# Editing a minibinder against ribonuclease VapC

The target is ribonuclease VapC from Acidobacteriota.

Target sequence: MKSSLFPDVNVWLALTHNRHIHHRIAAEWFQQSDGPLFFCRFTQLGLLRLLTNEQVMGVDVLGQRAAWQAYHRWFQDERIEFHREPESPEFEQRFQELSSKASPSPKLWADAYIAAFAKTAGMTLVTFDRAFQAMTSVRATVLSADGPS

Starting binder sequence: DELARYAEEILRLAREPDGEFKVDRYARRIRREYRARGDDAREAAVAAFFARVYRYLVIDNDFAGLEAFLRQ

Modelled complex:
């Protein structure tokens, strides 16, 4: 049975940037995947920002048009689709629940959004970050040197 | 002889603009055809072959290695 897969921004970056430290791990997983894989607006924006960030890309940093071209090239792969943000009220409720902490956590916003998106759309989140496995309401595949878990 | 046919098409596609995406699409079509026929053993064999092609072309960016592999 095919799972609908939802890679986070860093997985898309690792796939797109062939000198990324995790490129091999991401590419091997991607080649073996059969299910549809989804961008959303958040991951599209995230990828474009990172591809144009010299601190992230170094000498491989892209101009604005080249970043768009790199993003659009992905859609030559018939498995790759774009998913609009879920319109149900449950999406915001889940986002709020997953981002609720007593202390300030500015890095949590992106993670909570992506997890809420994946949960509400019925997709499996794909990430390098093991912290998502502790999120009880989200299915996650964590990519590592030892293969997906 | 089937692998020879695939090798010729792979080399042709890999030289085109965005060749890595075209090669991957071709490989996935072939695998779907074997799955549709229920030929699991042959599907597994071609999947292994295409995984090696993908490693040369996409992971290693090694076209010369790809050519050498496909000629054996």

All structures and changes in binding described here are computed, not measured.

## Binder helix 2 and the end of helix 3

Design 1. Is the R28Y/N61F variant worth synthesizing if the goal is tighter binding?

Prediction: No, it probably binds worse than the starting design. Binder R28, in helix 2, hydrogen-bonds to the backbone of target Q31 and S33 and lies against target R79 despite their shared charge. Binder N61, in a loop, only grazes target N18. The variant cannot be placed reliably on the target. Tyrosine may lack arginine's flexible reach, but either edit could be responsible. The starting design remains the current lead.

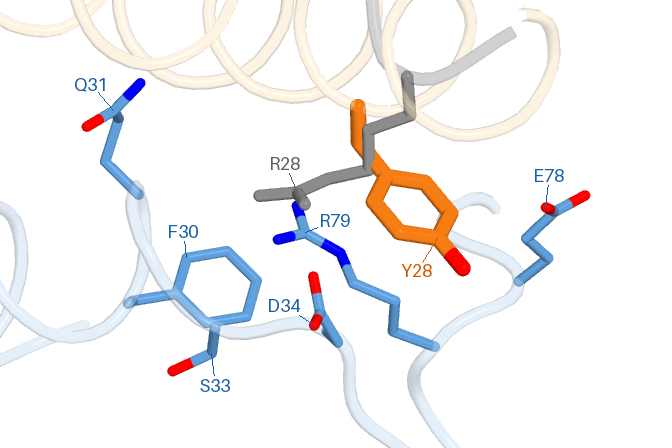
R28Y near target Q31, S33, E78 and R79, with the old side chain gray, the new one orange and target residues blue. The close-ups each come from a single predicted structure, whose polar contacts are dashed; only those that persist from model to model count as bonds in the text.

Design 2. Which better describes F21H/N61R: a stronger binder than the current lead, or a weaker one?

Prediction: A weaker one. Binder F21, in helix 2, rests its ring against target R73, W74 and Q76. Histidine is smaller and more polar, so it may suit that surface less well. The model settles on no dependable arrangement, however, and the new charge at binder position 61 could also matter. Both edits are dropped.

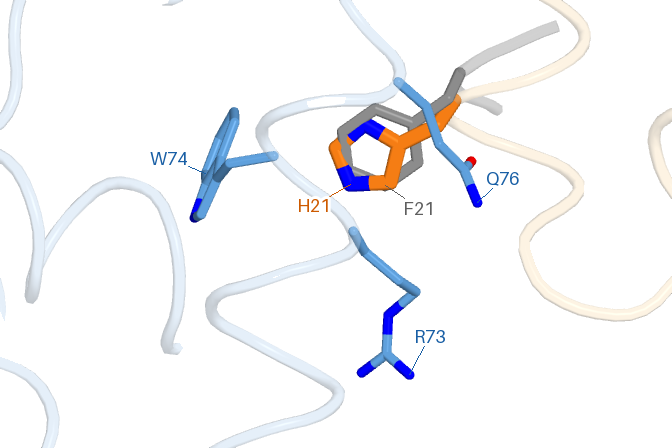
F21H beside target R73, W74 and Q76.

Design 3. Is V58T a gain, a loss or neutral for binding?

Prediction: A loss. Binder V58, in helix 3, hydrogen-bonds to target H23 through its backbone, which threonine could also do. Threonine is similar in shape but more polar and less suited to a helix. The variant's position on the target is uncertain, and the contacts do not explain the result. Valine stays.

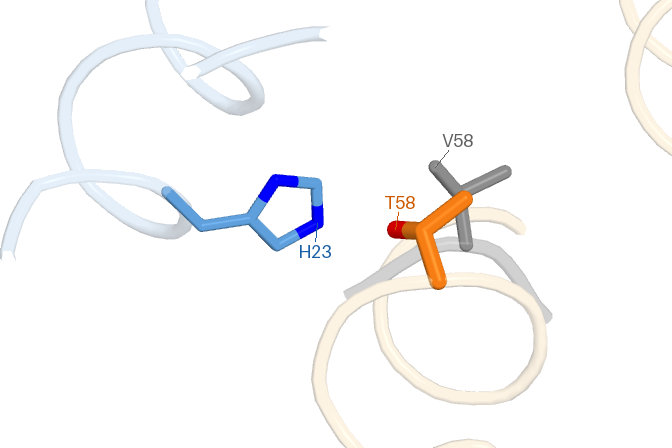
V58T near target H23, with the variant laid onto the earlier design's pose.

## Around target Q31 and N18

Design 4. If tighter binding is the aim, is F50H worth making?

Prediction: Yes, it likely binds far better. Binder F50, in helix 3, makes only glancing contact with target Q31. Histidine keeps a flat ring but adds nitrogens, and it forms a hydrogen bond with Q31. Giving this polar residue a polar partner plausibly explains the gain, which comes even though binder R28 loses its bond to the target S33 backbone. This design becomes the current lead.

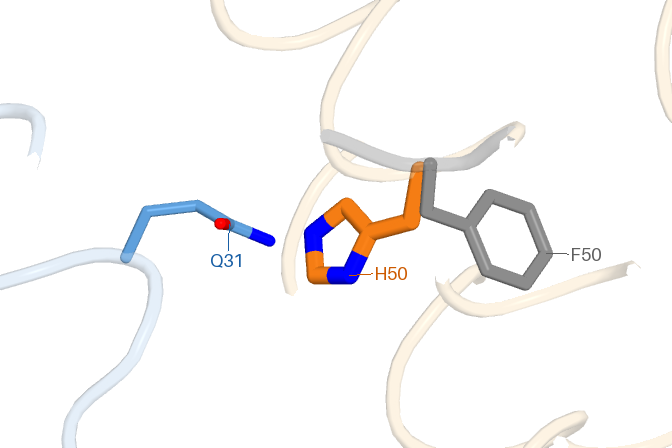
F50H beside target Q31.

Design 5. Is N61Q a stronger binder than the current lead, or a weaker one?

Prediction: Neither; it binds about equally well. The longer glutamine reaches target N18, lying against it and making a hydrogen bond where asparagine only brushes it. A bond at the edge of an interface may do little more than replace one with water. The edit is not kept.

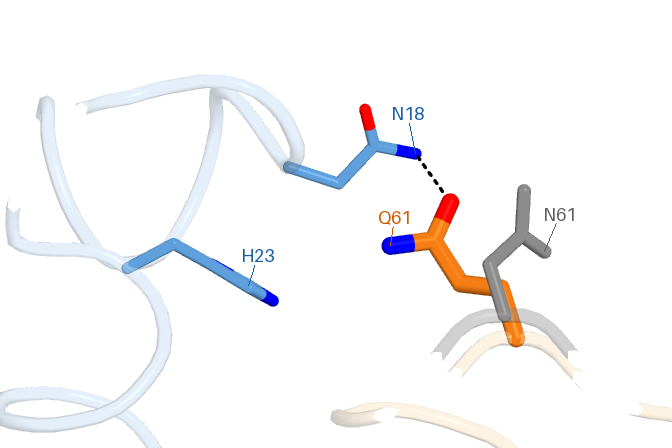
N61Q near target N18 and H23.

## Facing target R73 to E78

Design 6. Does R5P/R25N count as a gain, a loss or neutral for binding?

Prediction: A gain. Binder position 5, in helix 1, has no lasting target contact before or after. In helix 2, binder R25 hydrogen-bonds to the backbone of target Q76, whereas asparagine bonds to the backbone of both Q76 and E78 and nestles against E78.

Elsewhere, binder F21 reaches target D77, binder R28 regains its bond to target S33, and binder R31 forms a salt bridge with target D34. Binder D18 lies less closely against target R73, and binder V58 loses its bond to target H23. The short amide's fit to the target backbone is the likelier cause, though neither edit is tested alone. Both enter the current lead.

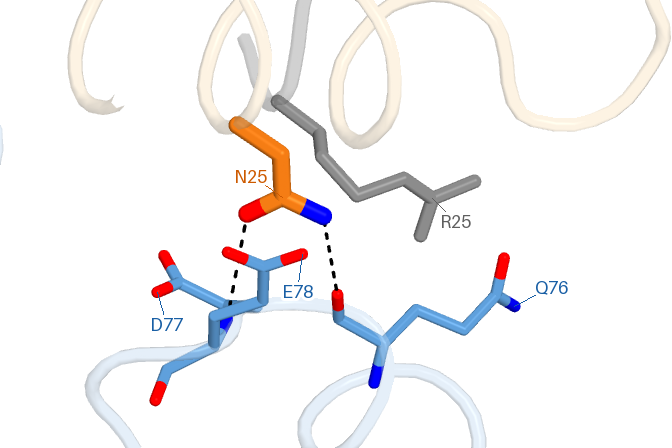
R25N beside target Q76, D77 and E78.

Design 7. Is F21Y/R28I worth synthesizing for tighter binding?

Prediction: No, it probably binds far worse. Tyrosine adds a hydroxyl to the binder ring that sits against target R73, W74, Q76 and D77. Isoleucine cannot make binder R28's side-chain hydrogen bonds to the backbone of target Q31 and S33. No trustworthy complex emerges, so the two effects cannot be separated. Neither edit is kept.

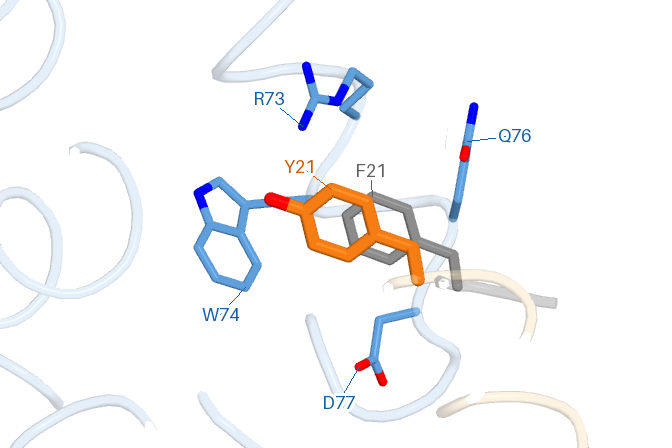
F21Y near target R73, W74, Q76 and D77.

Design 8. Which describes F21Q better: stronger than the current lead, or weaker?

Prediction: Much weaker. This edit alone replaces the binder's phenyl ring with a flexible polar side chain, and the model can no longer place the binder with confidence. The inference is that the patch around target W74, including the hydrocarbon part of R73, needs a broad nonpolar face against it. F21 stays.

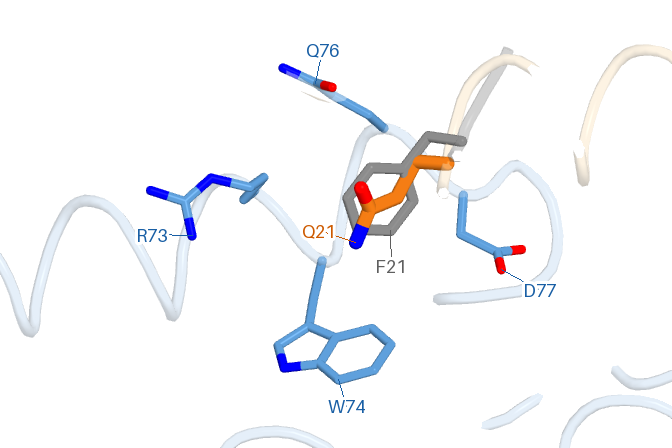
F21Q near target R73, W74, Q76 and D77.

Design 9. Should D18E/F21A be labelled a gain, a loss or neutral for binding?

Prediction: A large loss. Alanine at binder position 21 still touches target Q76 but no longer reaches R73, W74 or D77. Binder D18, in a loop, has a salt bridge with target R73 and a hydrogen bond to Q76; the longer glutamate touches both residues but makes neither bond. A new hydrogen bond from binder Y54 to the target A27 backbone does not compensate. Both edits remove plausible anchors, and both are dropped.

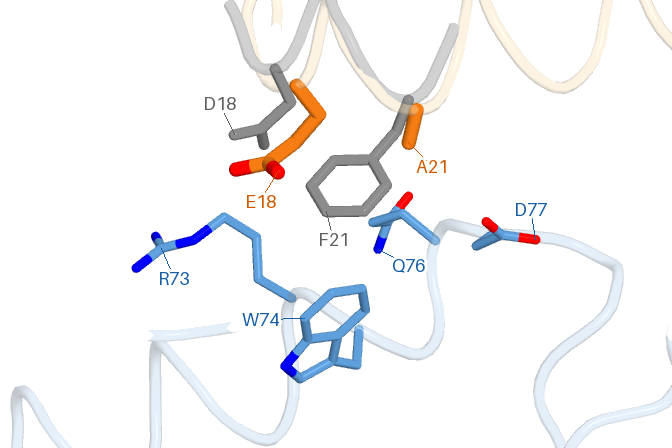
D18E and F21A beside target R73, W74, Q76 and D77.

## Target N18 and the loop from D77 to R79

Design 10. On the current lead, which now carries N25, is N61Q worth making for tighter binding?

Prediction: Probably not; binding looks unchanged. This time the binder's glutamine only skims target N18, just as asparagine does. The hydrogen bond seen in design 5 does not recur, which suggests that it is a marginal one. N61 stays.

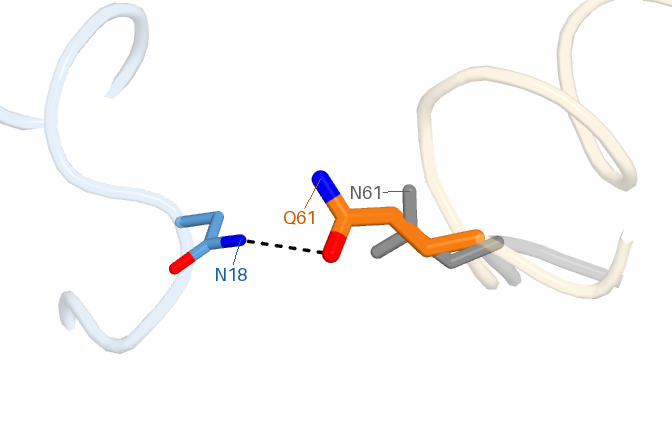
N61Q near target N18.

Design 11. Is D24G/Y34F a stronger or a weaker binder than the current lead?

Prediction: A stronger one. Binder D24, in helix 2, forms a salt bridge with target R79 but sits close to the negative charge of target D77. Glycine removes both interactions. Binder R28 now forms a salt bridge with D77 and gives up its bonds to the backbone of target Q31 and S33, while binder D18 settles back against target R73.

Binder position 34, also in helix 2, makes no sustained target contact with either ring. Relief of repulsion at D77 is a reasonable explanation, but Y34F could contribute through the binder's fold. Both edits join the current lead.

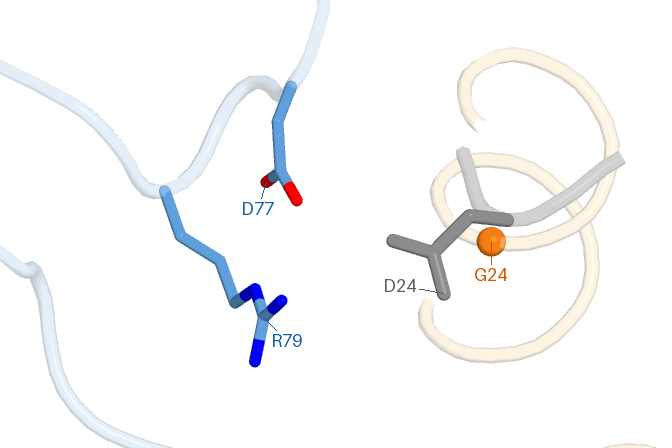
D24G near target D77 and R79.

Design 12. For binding, is N25R/Y54F a gain, a loss or neutral?

Prediction: A large loss. Arginine at binder position 25 keeps the bond to the target Q76 backbone but loses asparagine's hold on E78. In helix 3, phenylalanine at position 54 lies against target A27 and Q31 just as tyrosine does, though binder I59 loses touch with A27. Binder R28 and R32 gain salt bridges with target E78, to no net benefit. The missing backbone bond is a plausible cause, but the missing tyrosine hydroxyl may matter too. The current lead stands.

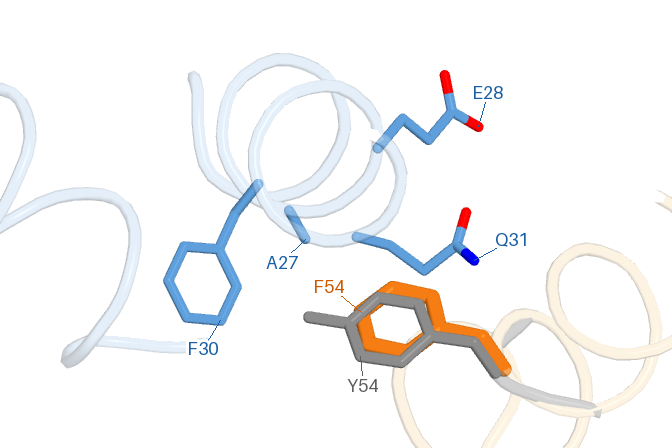
Y54F near target A27, E28, F30 and Q31.

Design 13. Would D40P/N61Q be worth synthesizing in pursuit of tighter binding?

Prediction: Probably not; binding looks about the same. Binder position 40 lies at the start of helix 3, where proline is often tolerated, and neither residue there engages the target. Glutamine at position 61 again makes only slight contact with target N18. Neither edit is carried forward.

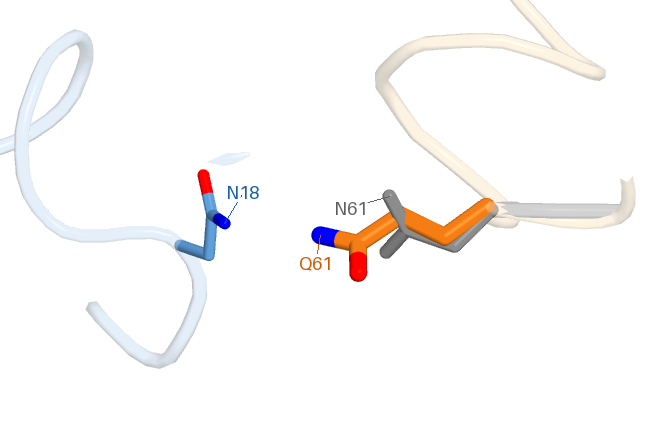
N61Q beside target N18.

## The binder's helices and their contacts at target Q31 and E78

Design 14. Which better describes N25R/H50F: stronger than the current lead, or weaker?

Prediction: Far weaker. Both positions return to their starting residues. Binder F50 loses histidine's hydrogen bond and close fit with target Q31. Binder R25 keeps the bond to target Q76 but trades the E78 backbone bond for a salt bridge with E78. Binder R28 also pairs with E78, and binder R35 with target D34. These charge pairs apparently cannot replace the lost hydrogen bonds, although each edit's share is unknown. N25 and H50 stay.

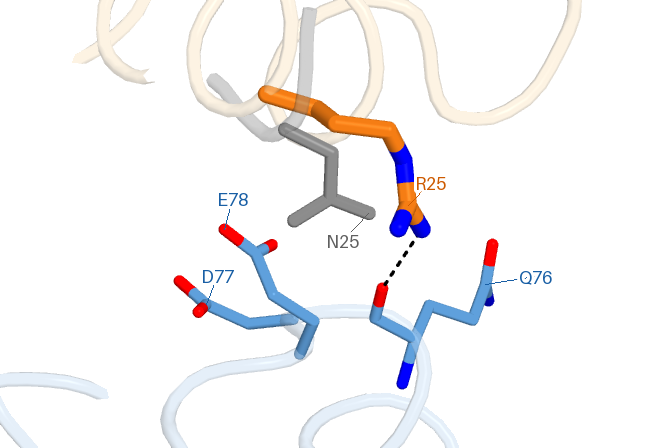
N25R beside target Q76, D77 and E78.

Design 15. Is L3F best labelled a gain, a loss or neutral for binding?

Prediction: Neutral. Binder position 3 is in helix 1, away from the interface. Neither leucine nor the larger phenylalanine engages the target, which fits the lack of change. The edit is not kept.

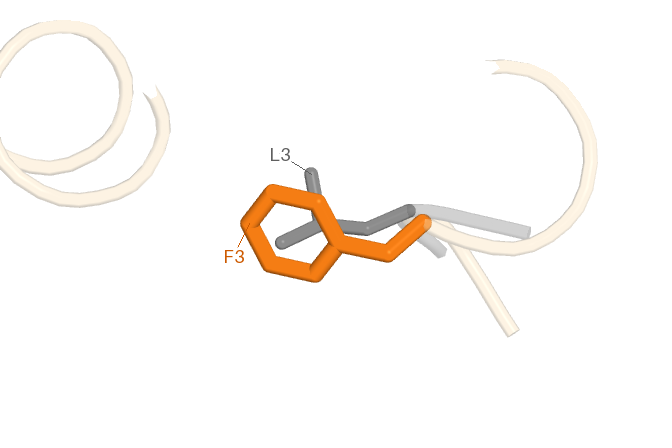
L3F, with no target residue close enough to be drawn.

Design 16. Is N25K/A51R worth making if the goal is a tighter binder?

Prediction: No, it probably binds worse. Lysine at binder position 25 loses the backbone bonds to target Q76 and E78 and only brushes E78, despite their opposite charges. In helix 3, arginine at position 51 lies against target Q31 and Q32, where alanine hardly reaches Q31. Binder R28 also gains a salt bridge with E78. The lost backbone bonds may outweigh these additions, but A51R is not tested alone. Both edits are dropped.

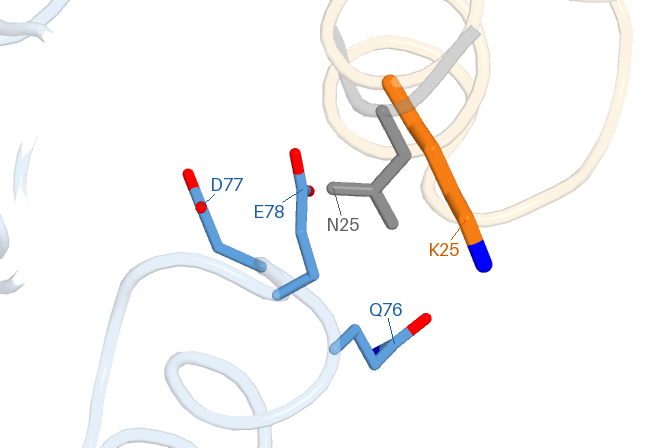
N25K near target Q76, D77 and E78.

Design 17. Compared with the current lead, is R28H/Y54P stronger or weaker?

Prediction: Far weaker. Binder R28 bridges to target D77 and lies along R79, a role that the shorter, mostly uncharged histidine is unlikely to fill. Proline at binder position 54 removes the ring that covers target A27 and Q31 and may kink helix 3. The model finds no reliable binding position, and either edit could be the cause. Neither is kept.

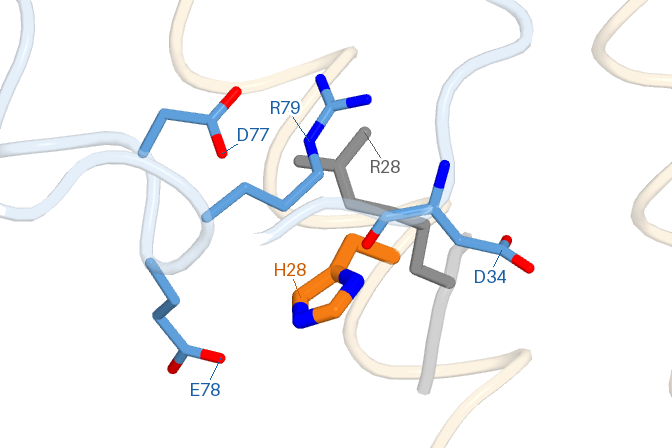
R28H near target D34, D77, E78 and R79.

Design 18. Does N25M/Y54F amount to a gain, a loss or no change in binding?

Prediction: A large loss. Methionine lacks the amide with which binder N25 bonds to the backbone of target Q76 and E78. Phenylalanine keeps a ring at binder position 54 but removes the hydroxyl. The complex is too uncertain to read new contacts from, and because Y54F again comes with an edit at position 25, its own effect remains unknown. The current lead stands.

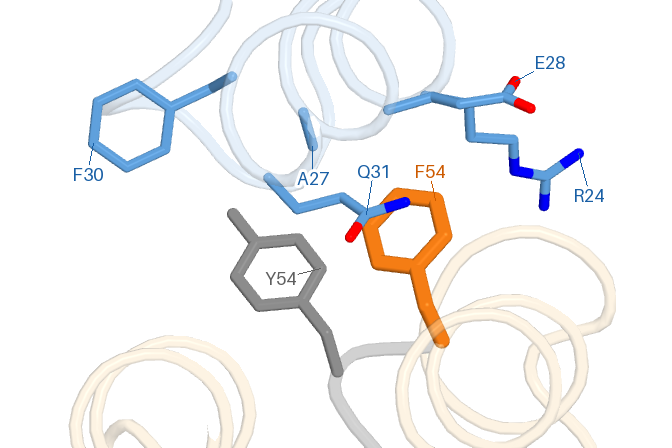
Y54F near target R24, A27, E28, F30 and Q31.

## What this target wants from a binder

The best overall is design 11, which carries R5P/D24G/R25N/Y34F/F50H. It has a confidently modelled interface and is predicted to bind far better than the starting design.

Final binder sequence: DELAPYAEEILRLAREPDGEFKVGNYARRIRREFRARGDDAREAAVAAFHARVYRYLVIDNDFAGLEAFLRQ

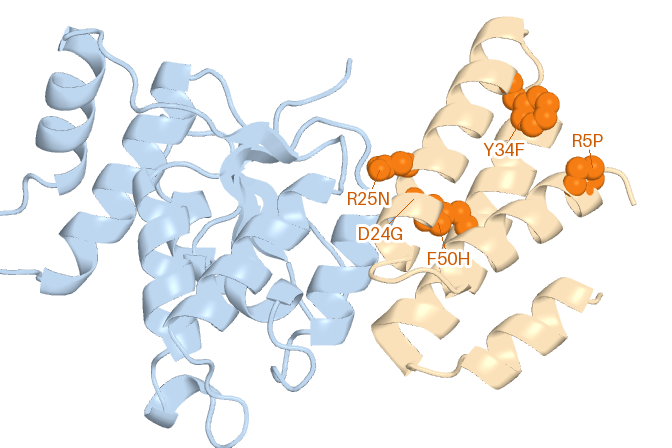
The whole final complex, with the target pale blue, the binder pale orange and the side chains that differ from the start as orange spheres.

Against target R73 to Q76, the predictions favor phenylalanine at binder position 21, with the acidic binder residues D18 and E20 pairing with R73. Along the adjoining loop, they favor asparagine at position 25 to bond with the backbone of Q76 and E78. They also favor the combination of arginine at position 28 to pair with target D77 and no acid at position 24, though those edits are all made in pairs.

On binder helix 3, the clearest predicted preference is for histidine at position 50, hydrogen-bonding to target Q31. Binder Y54 and I59 cover the surface around target A27, and binder R55 pairs with target E28. E20, R55 and I59 are never edited, so their importance is inferred from contacts alone.

The predictions argue against polar or small replacements for binder F21, long side chains at position 25, threonine at position 58 and proline in the middle of helix 3. They show little to gain from L3F, D40P or N61Q. Above all, they do not favor adding salt bridges to target E78 at the cost of the hydrogen bond to its backbone.